Nanobody variants against TFB5

This site poses a mixed chemical problem: acidic side chains lie among hydrophobic ones on the target's strands, beside helices rich in leucine and lysine. A binder has to cover the nonpolar surface without leaving buried charges unpaired. The target was general transcription and DNA repair factor IIH subunit TFB5 from Dothideomycetidae, and the binder was a 120-residue nanobody.

Target sequence: MPRAVAGVLVECDPSIKAILIKIDTEHNHDFIVEDIDDEHVLVKNMKQDELKRLLKEALKDTVKEPEEGSESD

Starting nanobody: EVQLVESGGGVVQPGGSLRLSCAASGFTFSSHDMYWYRQAAGIERELIAAITKSGNIYYVDSVKGRFTISRDNSENTMYLQMNSLRAEDTGLYYCATSFGKWPSPDDAYWGQGTLVTVSS

Structure prediction before any mutation:
């Protein structure tokens, strides 16, 4: 019996899932084992921490940095 | 308080069958994904089957065609029907659920597990 890759089921809003799929595509499909539905993907357990880190980085890029002269119109 | 209680484990011969149950309480069962994990001695827990709140189902290849996951939302219970059992299926079987979604999920909640022993 081959040892299956351990997976964790990730639940996320569809907008977050789209970002996860983009990250997975950019990393040669190394993270996502299976696309389950609009709010779920199965991710390799050993890769979940790295994927989570990359997701947070991607969200940081889409969110304004706080208090950096935003008071000027 | 979230509680998950597994039952139905036991000793069975190769080729035999068992049905595991996971009784859930302390949360809205029908709104949560449910998972079966298995832990053999010396190995990390591994996901073997999942059933989403929408009824979509996943199995690892090693159990496909032998195991059937199901849920009964009126009884707050998930089941795992295990057929054609093999020695390598021996282990502690956990049900689990999680709260929160990425990017900020909570840790999973686990039952205490039910032991399945497949021995000739």
């Amino acid at each position: 019996m081959p040892r299956a890759v351990a997976g964790v089921l990730v639940e996320c809003d569809p907008s977050i899932k789209a970002i996860l799929i983009k990250i997975d595509t950019e990393h040669n499909h190394d993270f996502i084992v299976e696309d389950i539905d609009d709010e779920h993907v199965l991710v390799k357990n050993m890769k979940q921490d790295e994927l989570k880190r990359l997701l947070k980085e991607a969200l940081k890029d889409t969110v304004k940095e706080p208090e950096e002269g935003s008071e000027s119109d | 308080e979230v509680q998950l209680v597994e039952s139905g484990g036991g000793v069975v011969q190769p080729g035999g069958s068992l049905r595991l149950s996971c009784a859930a309480s302390g949360f809205t069962f029908s709104s949560h994904d449910m998972y079966w994990y298995r832990q053999a001695a010396g190995i990390e827990r591994e996901l073997i089957a999942a059933i989403t709140k929408s009824g979509n189902i996943y199995y690892v290849d090693s159990v496909k065609g032998r195991f059937t996951i199901s849920r009964d939302n009126s009884e707050n219970t998930m089941y795992l029907q295990m057929n054609s059992l093999r020695a390598e299926d021996t282990g502690l079987y956990y049900c689990a659920t999680s709260f929160g979604k990425w990017p900020s999920p909570d840790d999973a909640y686990w039952g205490q597990g039910t032991l399945v022993t497949v021995s000739s």

All structures and effects on binding came from computational prediction, and none was measured. Residues are numbered sequentially along each chain, not by an antibody scheme. Each candidate was built on and compared with the baseline, the best nanobody up to that point.

1. The first candidate combined D33→E in CDR1 with N56→G in CDR2. D33 had touched target L9 and hydrogen-bonded to H40, close to the like charge of E11, while N56 had hydrogen-bonded to target D37. Binding was predicted to be weaker, and the starting design stayed the baseline. No reliable bound arrangement emerged. A longer acid may have fitted poorly near E11, and glycine offered D37 no side chain.

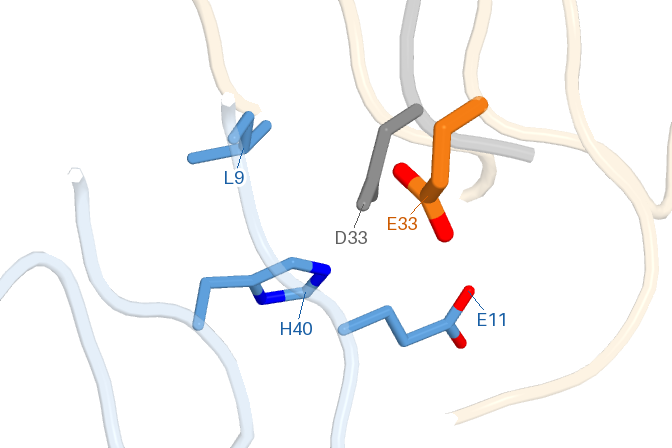
D33→E among target L9, E11 and H40, with the old side chain in gray, the new one in orange and target residues in blue. In every panel, a dashed line is a polar contact in that particular model; only those that persist from model to model count as bonds in the text.

2. D33→S shortened the residue facing target L9 and H40, and W102→L changed CDR3. The tryptophan had rested against target V10, L20, Q48, L51, K52 and L55, with its backbone hydrogen-bonded to that of E11. The modelled interface deteriorated. The nanobody's position was uncertain, but leucine, although hydrophobic, was perhaps too small to span strand and helices as the indole ring had.

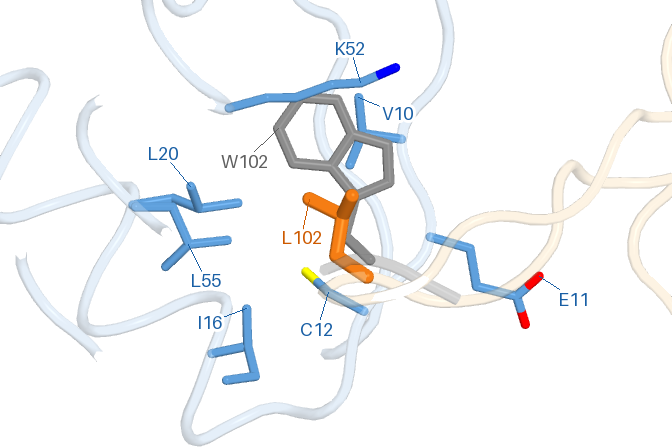
W102→L with target V10, E11, C12, I16, L20, K52 and L55.

3. N56→G was paired with K101→Y in CDR3. N56 had bonded to target D37, and K101 had lain along target E11 and C12 while forming a salt bridge with D13. This candidate was predicted to bind more weakly. Its contacts could not be assigned, though removing the partners of two target acids at once was a plausible cause.

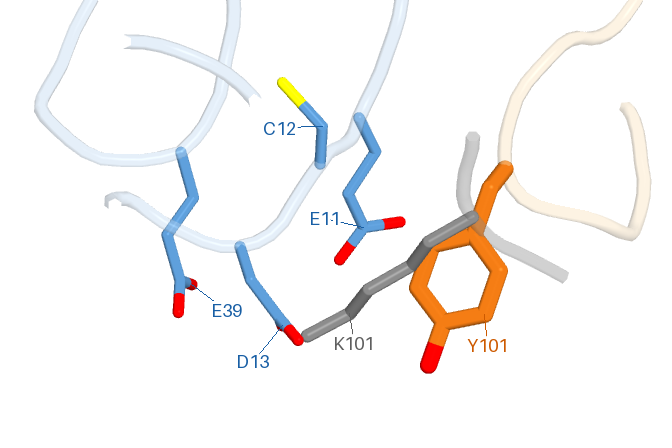
K101→Y beside target E11, C12, D13 and E39.

4. K101→Y, at the lysine paired with target D13, was combined with S54→R, at a CDR2 serine that only grazed target D37. Predicted binding weakened, and the model settled on no dependable complex. A positive charge added in CDR2 apparently could not make up for the one removed from CDR3, although arginine's bulk may have carried its own cost.

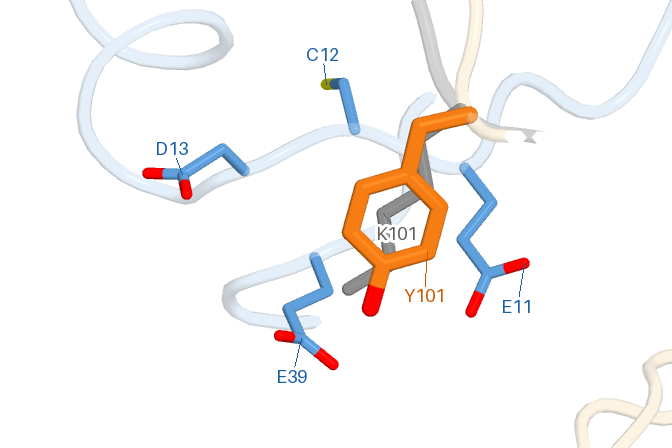
Target E11, C12, D13 and E39 around the K101→Y replacement.

5. K53→Y replaced the CDR2 lysine that formed a salt bridge with target E11, and W102→E replaced the ring lying against target V10 and the helical leucines. The modelled interface deteriorated sharply. With no trustworthy geometry to inspect, the likely explanation was a double penalty: a charge pair was lost, and a carboxylate was offered to a largely nonpolar surface.

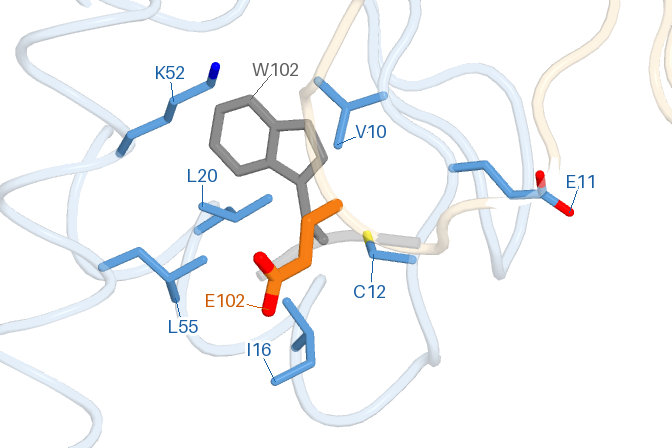
W102→E near target V10, I16, L20, K52 and L55.

6. Here S54→H accompanied W102→I. The serine had made only slight contact with target D37, whereas the tryptophan had reached from target V10 to L20 and L55. Weaker binding was predicted, and the nanobody could not be placed with confidence. Like leucine, isoleucine kept the hydrophobic character but probably lacked the broad, flat surface needed. Histidine's share was unknown.

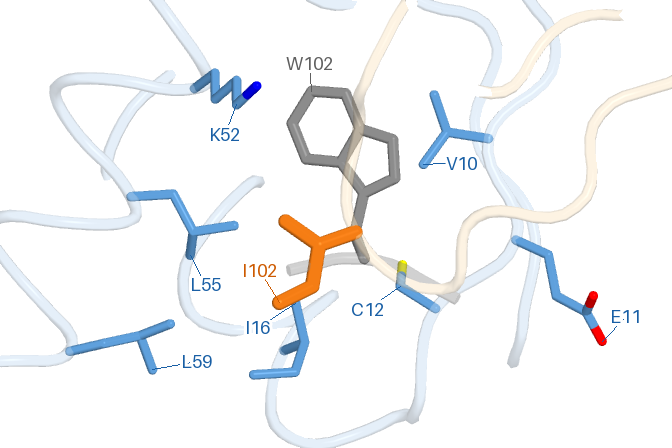
W102→I with target V10, I16, K52, L55 and L59.

7. T52→V removed the hydroxyl from a CDR2 residue resting on target H40, and W102→D put a short acid where the indole had met the target's leucines. The modelled interface worsened, leaving no well-defined binding mode. Burying aspartate there was presumably costly. The drop was smaller than in candidate 5, hinting that K53→Y had added to that loss.

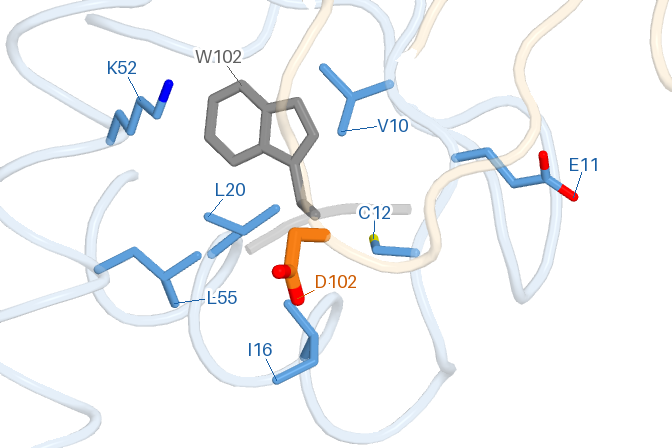
W102→D among target V10, I16, L20, K52 and L55.

8. Y35→F altered the CDR1 ring touching target L9, while K101→G removed the side chain that reached past target E11 and C12 to D13. The pair was predicted to bind more weakly, so the starting design was still the baseline. The new contacts were uncertain. Since phenylalanine kept the ring, the lost salt bridge and a floppier CDR3 seemed the likelier causes.

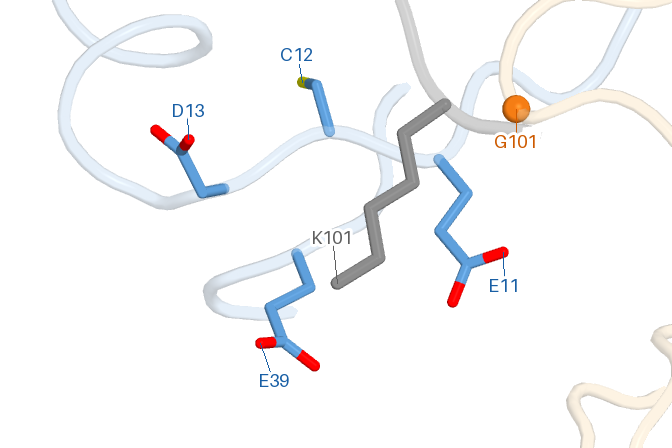
K101→G next to target E11, C12, D13 and E39.

9. P103→I and A108→Y both lay in CDR3. The proline had touched target I16, L55 and L59, and the alanine had made no consistent contact. This candidate was predicted to bind more tightly and became the baseline. The nanobody shifted, with I103 only brushing target V8, and Y108 brushing V8 and L9. Elsewhere, binder W102 gained a hydrogen bond to target Q48, P105 met target V8 and N56 settled against target D37, while K101 lost target C12 and W102 lost target L55. The benefit may have come from this reseating, as the new side chains' own contacts explained little.

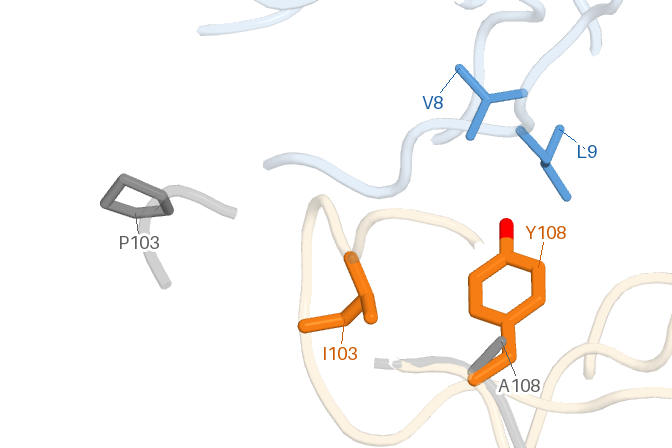
P103→I and A108→Y near target V8 and L9, with the old binder laid onto the new pose.

10. K53→V and N56→H changed two CDR2 partners of target acids: K53 had paired with E11, and N56 had bonded to and leaned on D37. Predicted binding became much weaker. Valine made no lasting contact, and histidine still touched D37 but without the hydrogen bond. Both carboxylates had lost a polar interaction, which simple contact probably could not replace.

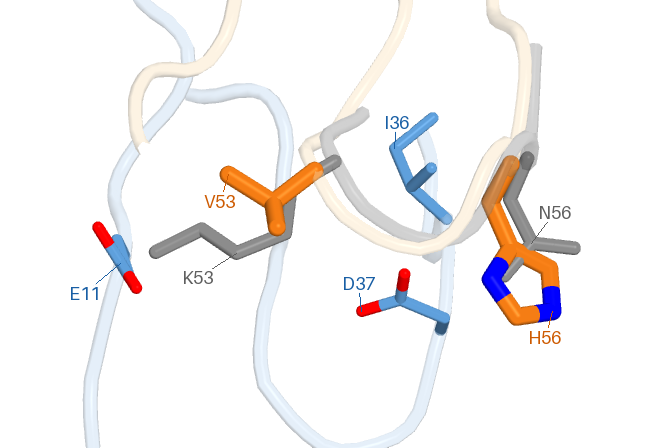
N56→H and K53→V with target E11, I36 and D37.

11. D33→E and T52→D altered two residues that both rested on target H40, with D33 also touching target L9 and lying near E11. The modelled interface deteriorated severely, and no credible complex was obtained. Lengthening one acid and adding another near target E11 and D37 probably caused charge repulsion.

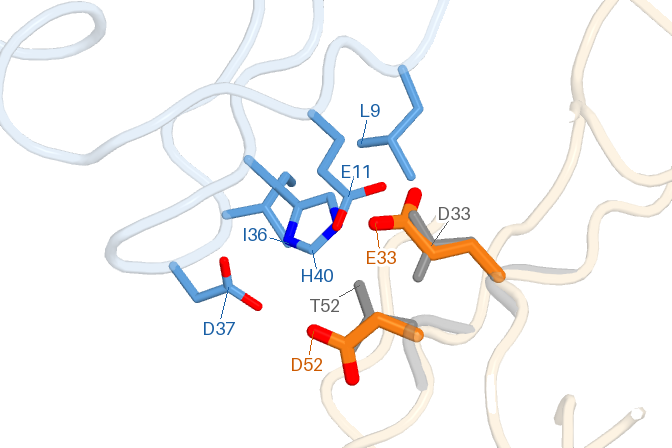
D33→E and T52→D with target L9, E11, I36, D37 and H40, the variant laid onto the earlier design's pose.

12. D33→N neutralized the residue bonded to target H40 near E11, and N56→S shortened the one bonded to target D37. The modelled interface improved, and both replacements entered the baseline. N33 hydrogen-bonded to E11 as well as H40, and S56 kept its hold on D37. New hydrogen bonds also joined binder S54 to target D37, S104 to target Q48, and the K101 backbone to that of target E11. Relief of repulsion, a closer fit around D37, or both could have been responsible.

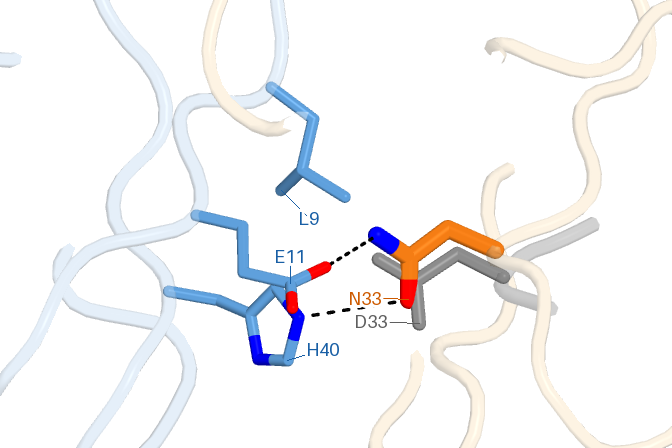
D33→N beside target L9, E11 and H40.

13. N33→P was tried with S104→G in CDR3. The asparagine had touched target L9 and bonded to E11 and H40, and the serine had bonded to target Q48. The candidate was predicted to bind more weakly and was set aside. Proline kept only the L9 contact, and glycine merely skimmed target V8, N45 and Q48. The missing hydrogen bonds were a likely cause, possibly along with altered loop shapes.

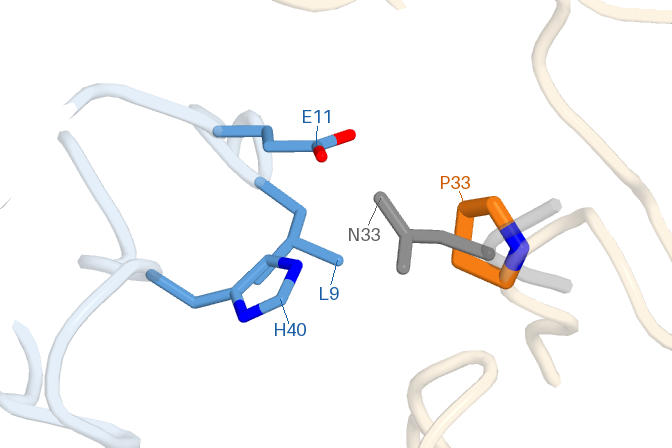
N33→P with target L9, E11 and H40.

14. T52→N and Y58→K were both in CDR2. In this baseline T52 hydrogen-bonded to target D37 and touched H40, while Y58 covered target E34, I36 and L42. Far weaker binding was predicted, with no reliable placement of the nanobody. Lysine might have paired with E34 but was probably a poor cover for I36 and L42, and asparagine may have disturbed the bonding around D37.

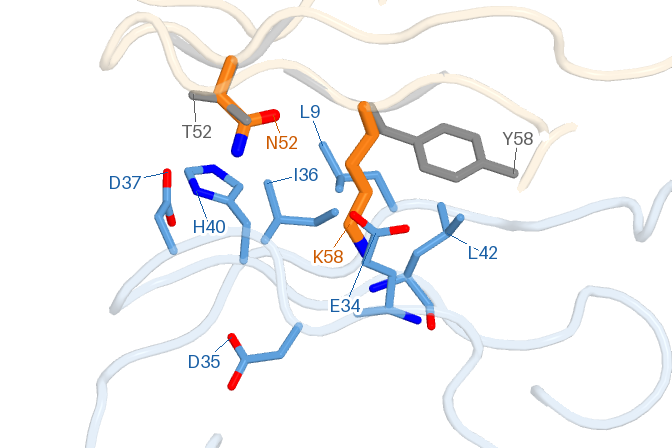
T52→N and Y58→K near target E34, I36, D37, H40 and L42, the variant laid onto the earlier design's pose.

15. N33→D restored the acid where asparagine had touched target L9 and bonded to E11 and H40, and D106→P changed a CDR3 residue with no stable target contact. Tighter binding was predicted, and this candidate became the baseline. D33 bonded to H40, again near the like charge of E11, and P106 made no steady contact. The backbone bond to target E11 passed from binder K101 to W102, which also gained a backbone hydrogen bond to target K52, while S104 lost target Q48. These contacts did not clearly explain the gain. Proline may have stiffened CDR3, but its effect was not isolated.

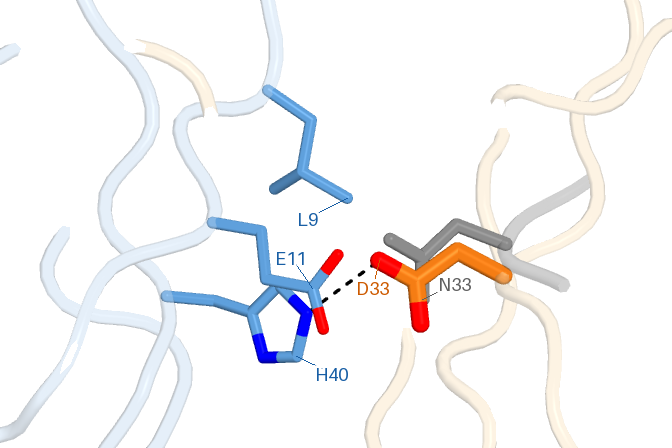
N33→D among target L9, E11 and H40.

16. Y35→G removed the ring lying on target L9, and Y58→W enlarged the one on target I36 and L42. The modelled interface deteriorated greatly, and the baseline was kept. Glycine had no persistent contact, whereas tryptophan retained I36 and L42 and also reached E34. Uncovering L9 was therefore the likelier cause, though a cost from the larger ring could not be excluded.

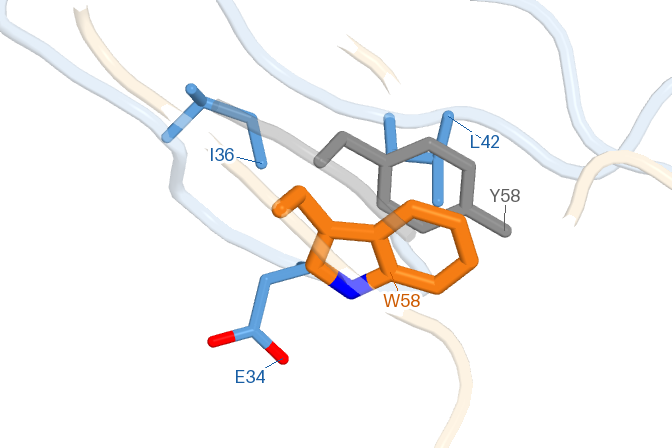
Y58→W against target E34, I36 and L42.

The best design overall was candidate 15, which carried N56→S, P103→I, D106→P and A108→Y. It was predicted to bind far more tightly than the starting nanobody, and its interface was modelled with confidence.

Final nanobody: EVQLVESGGGVVQPGGSLRLSCAASGFTFSSHDMYWYRQAAGIERELIAAITKSGSIYYVDSVKGRFTISRDNSENTMYLQMNSLRAEDTGLYYCATSFGKWISPPDYYWGQGTLVTVSS

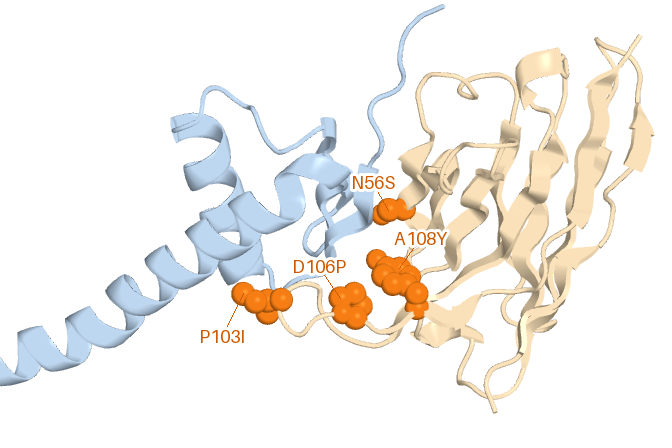
The whole final complex, with the target in pale blue, the binder in pale orange and the side chains that differ from the start as orange spheres.

Because replacements came in pairs, the preferences of single positions remained inferences. The predictions favored a large aromatic anchor at binder position 102, where tryptophan spanned target V10, L20, L51 and L55, supported by Y35 on target L9 and Y58 on target I36 and L42. They also favored partners for the target's acids: K53 for E11, K101 for D13, and the small hydroxyl side chains of T52, S54 and S56 for D37. Framework K64, never varied, paired with target E34. Binder position 33 suited a short hydrogen-bonding residue facing target H40, either aspartate or asparagine. In CDR3, the favored combination was I103, which ended against target L55 and K56, with P106 and Y108, which may have acted through loop shape.

The predictions disfavored candidates with smaller or acidic residues at binder position 102, without either lysine at 53 or 101, or without the ring at 35 or 58, as well as extra negative charge near target E11 and D37.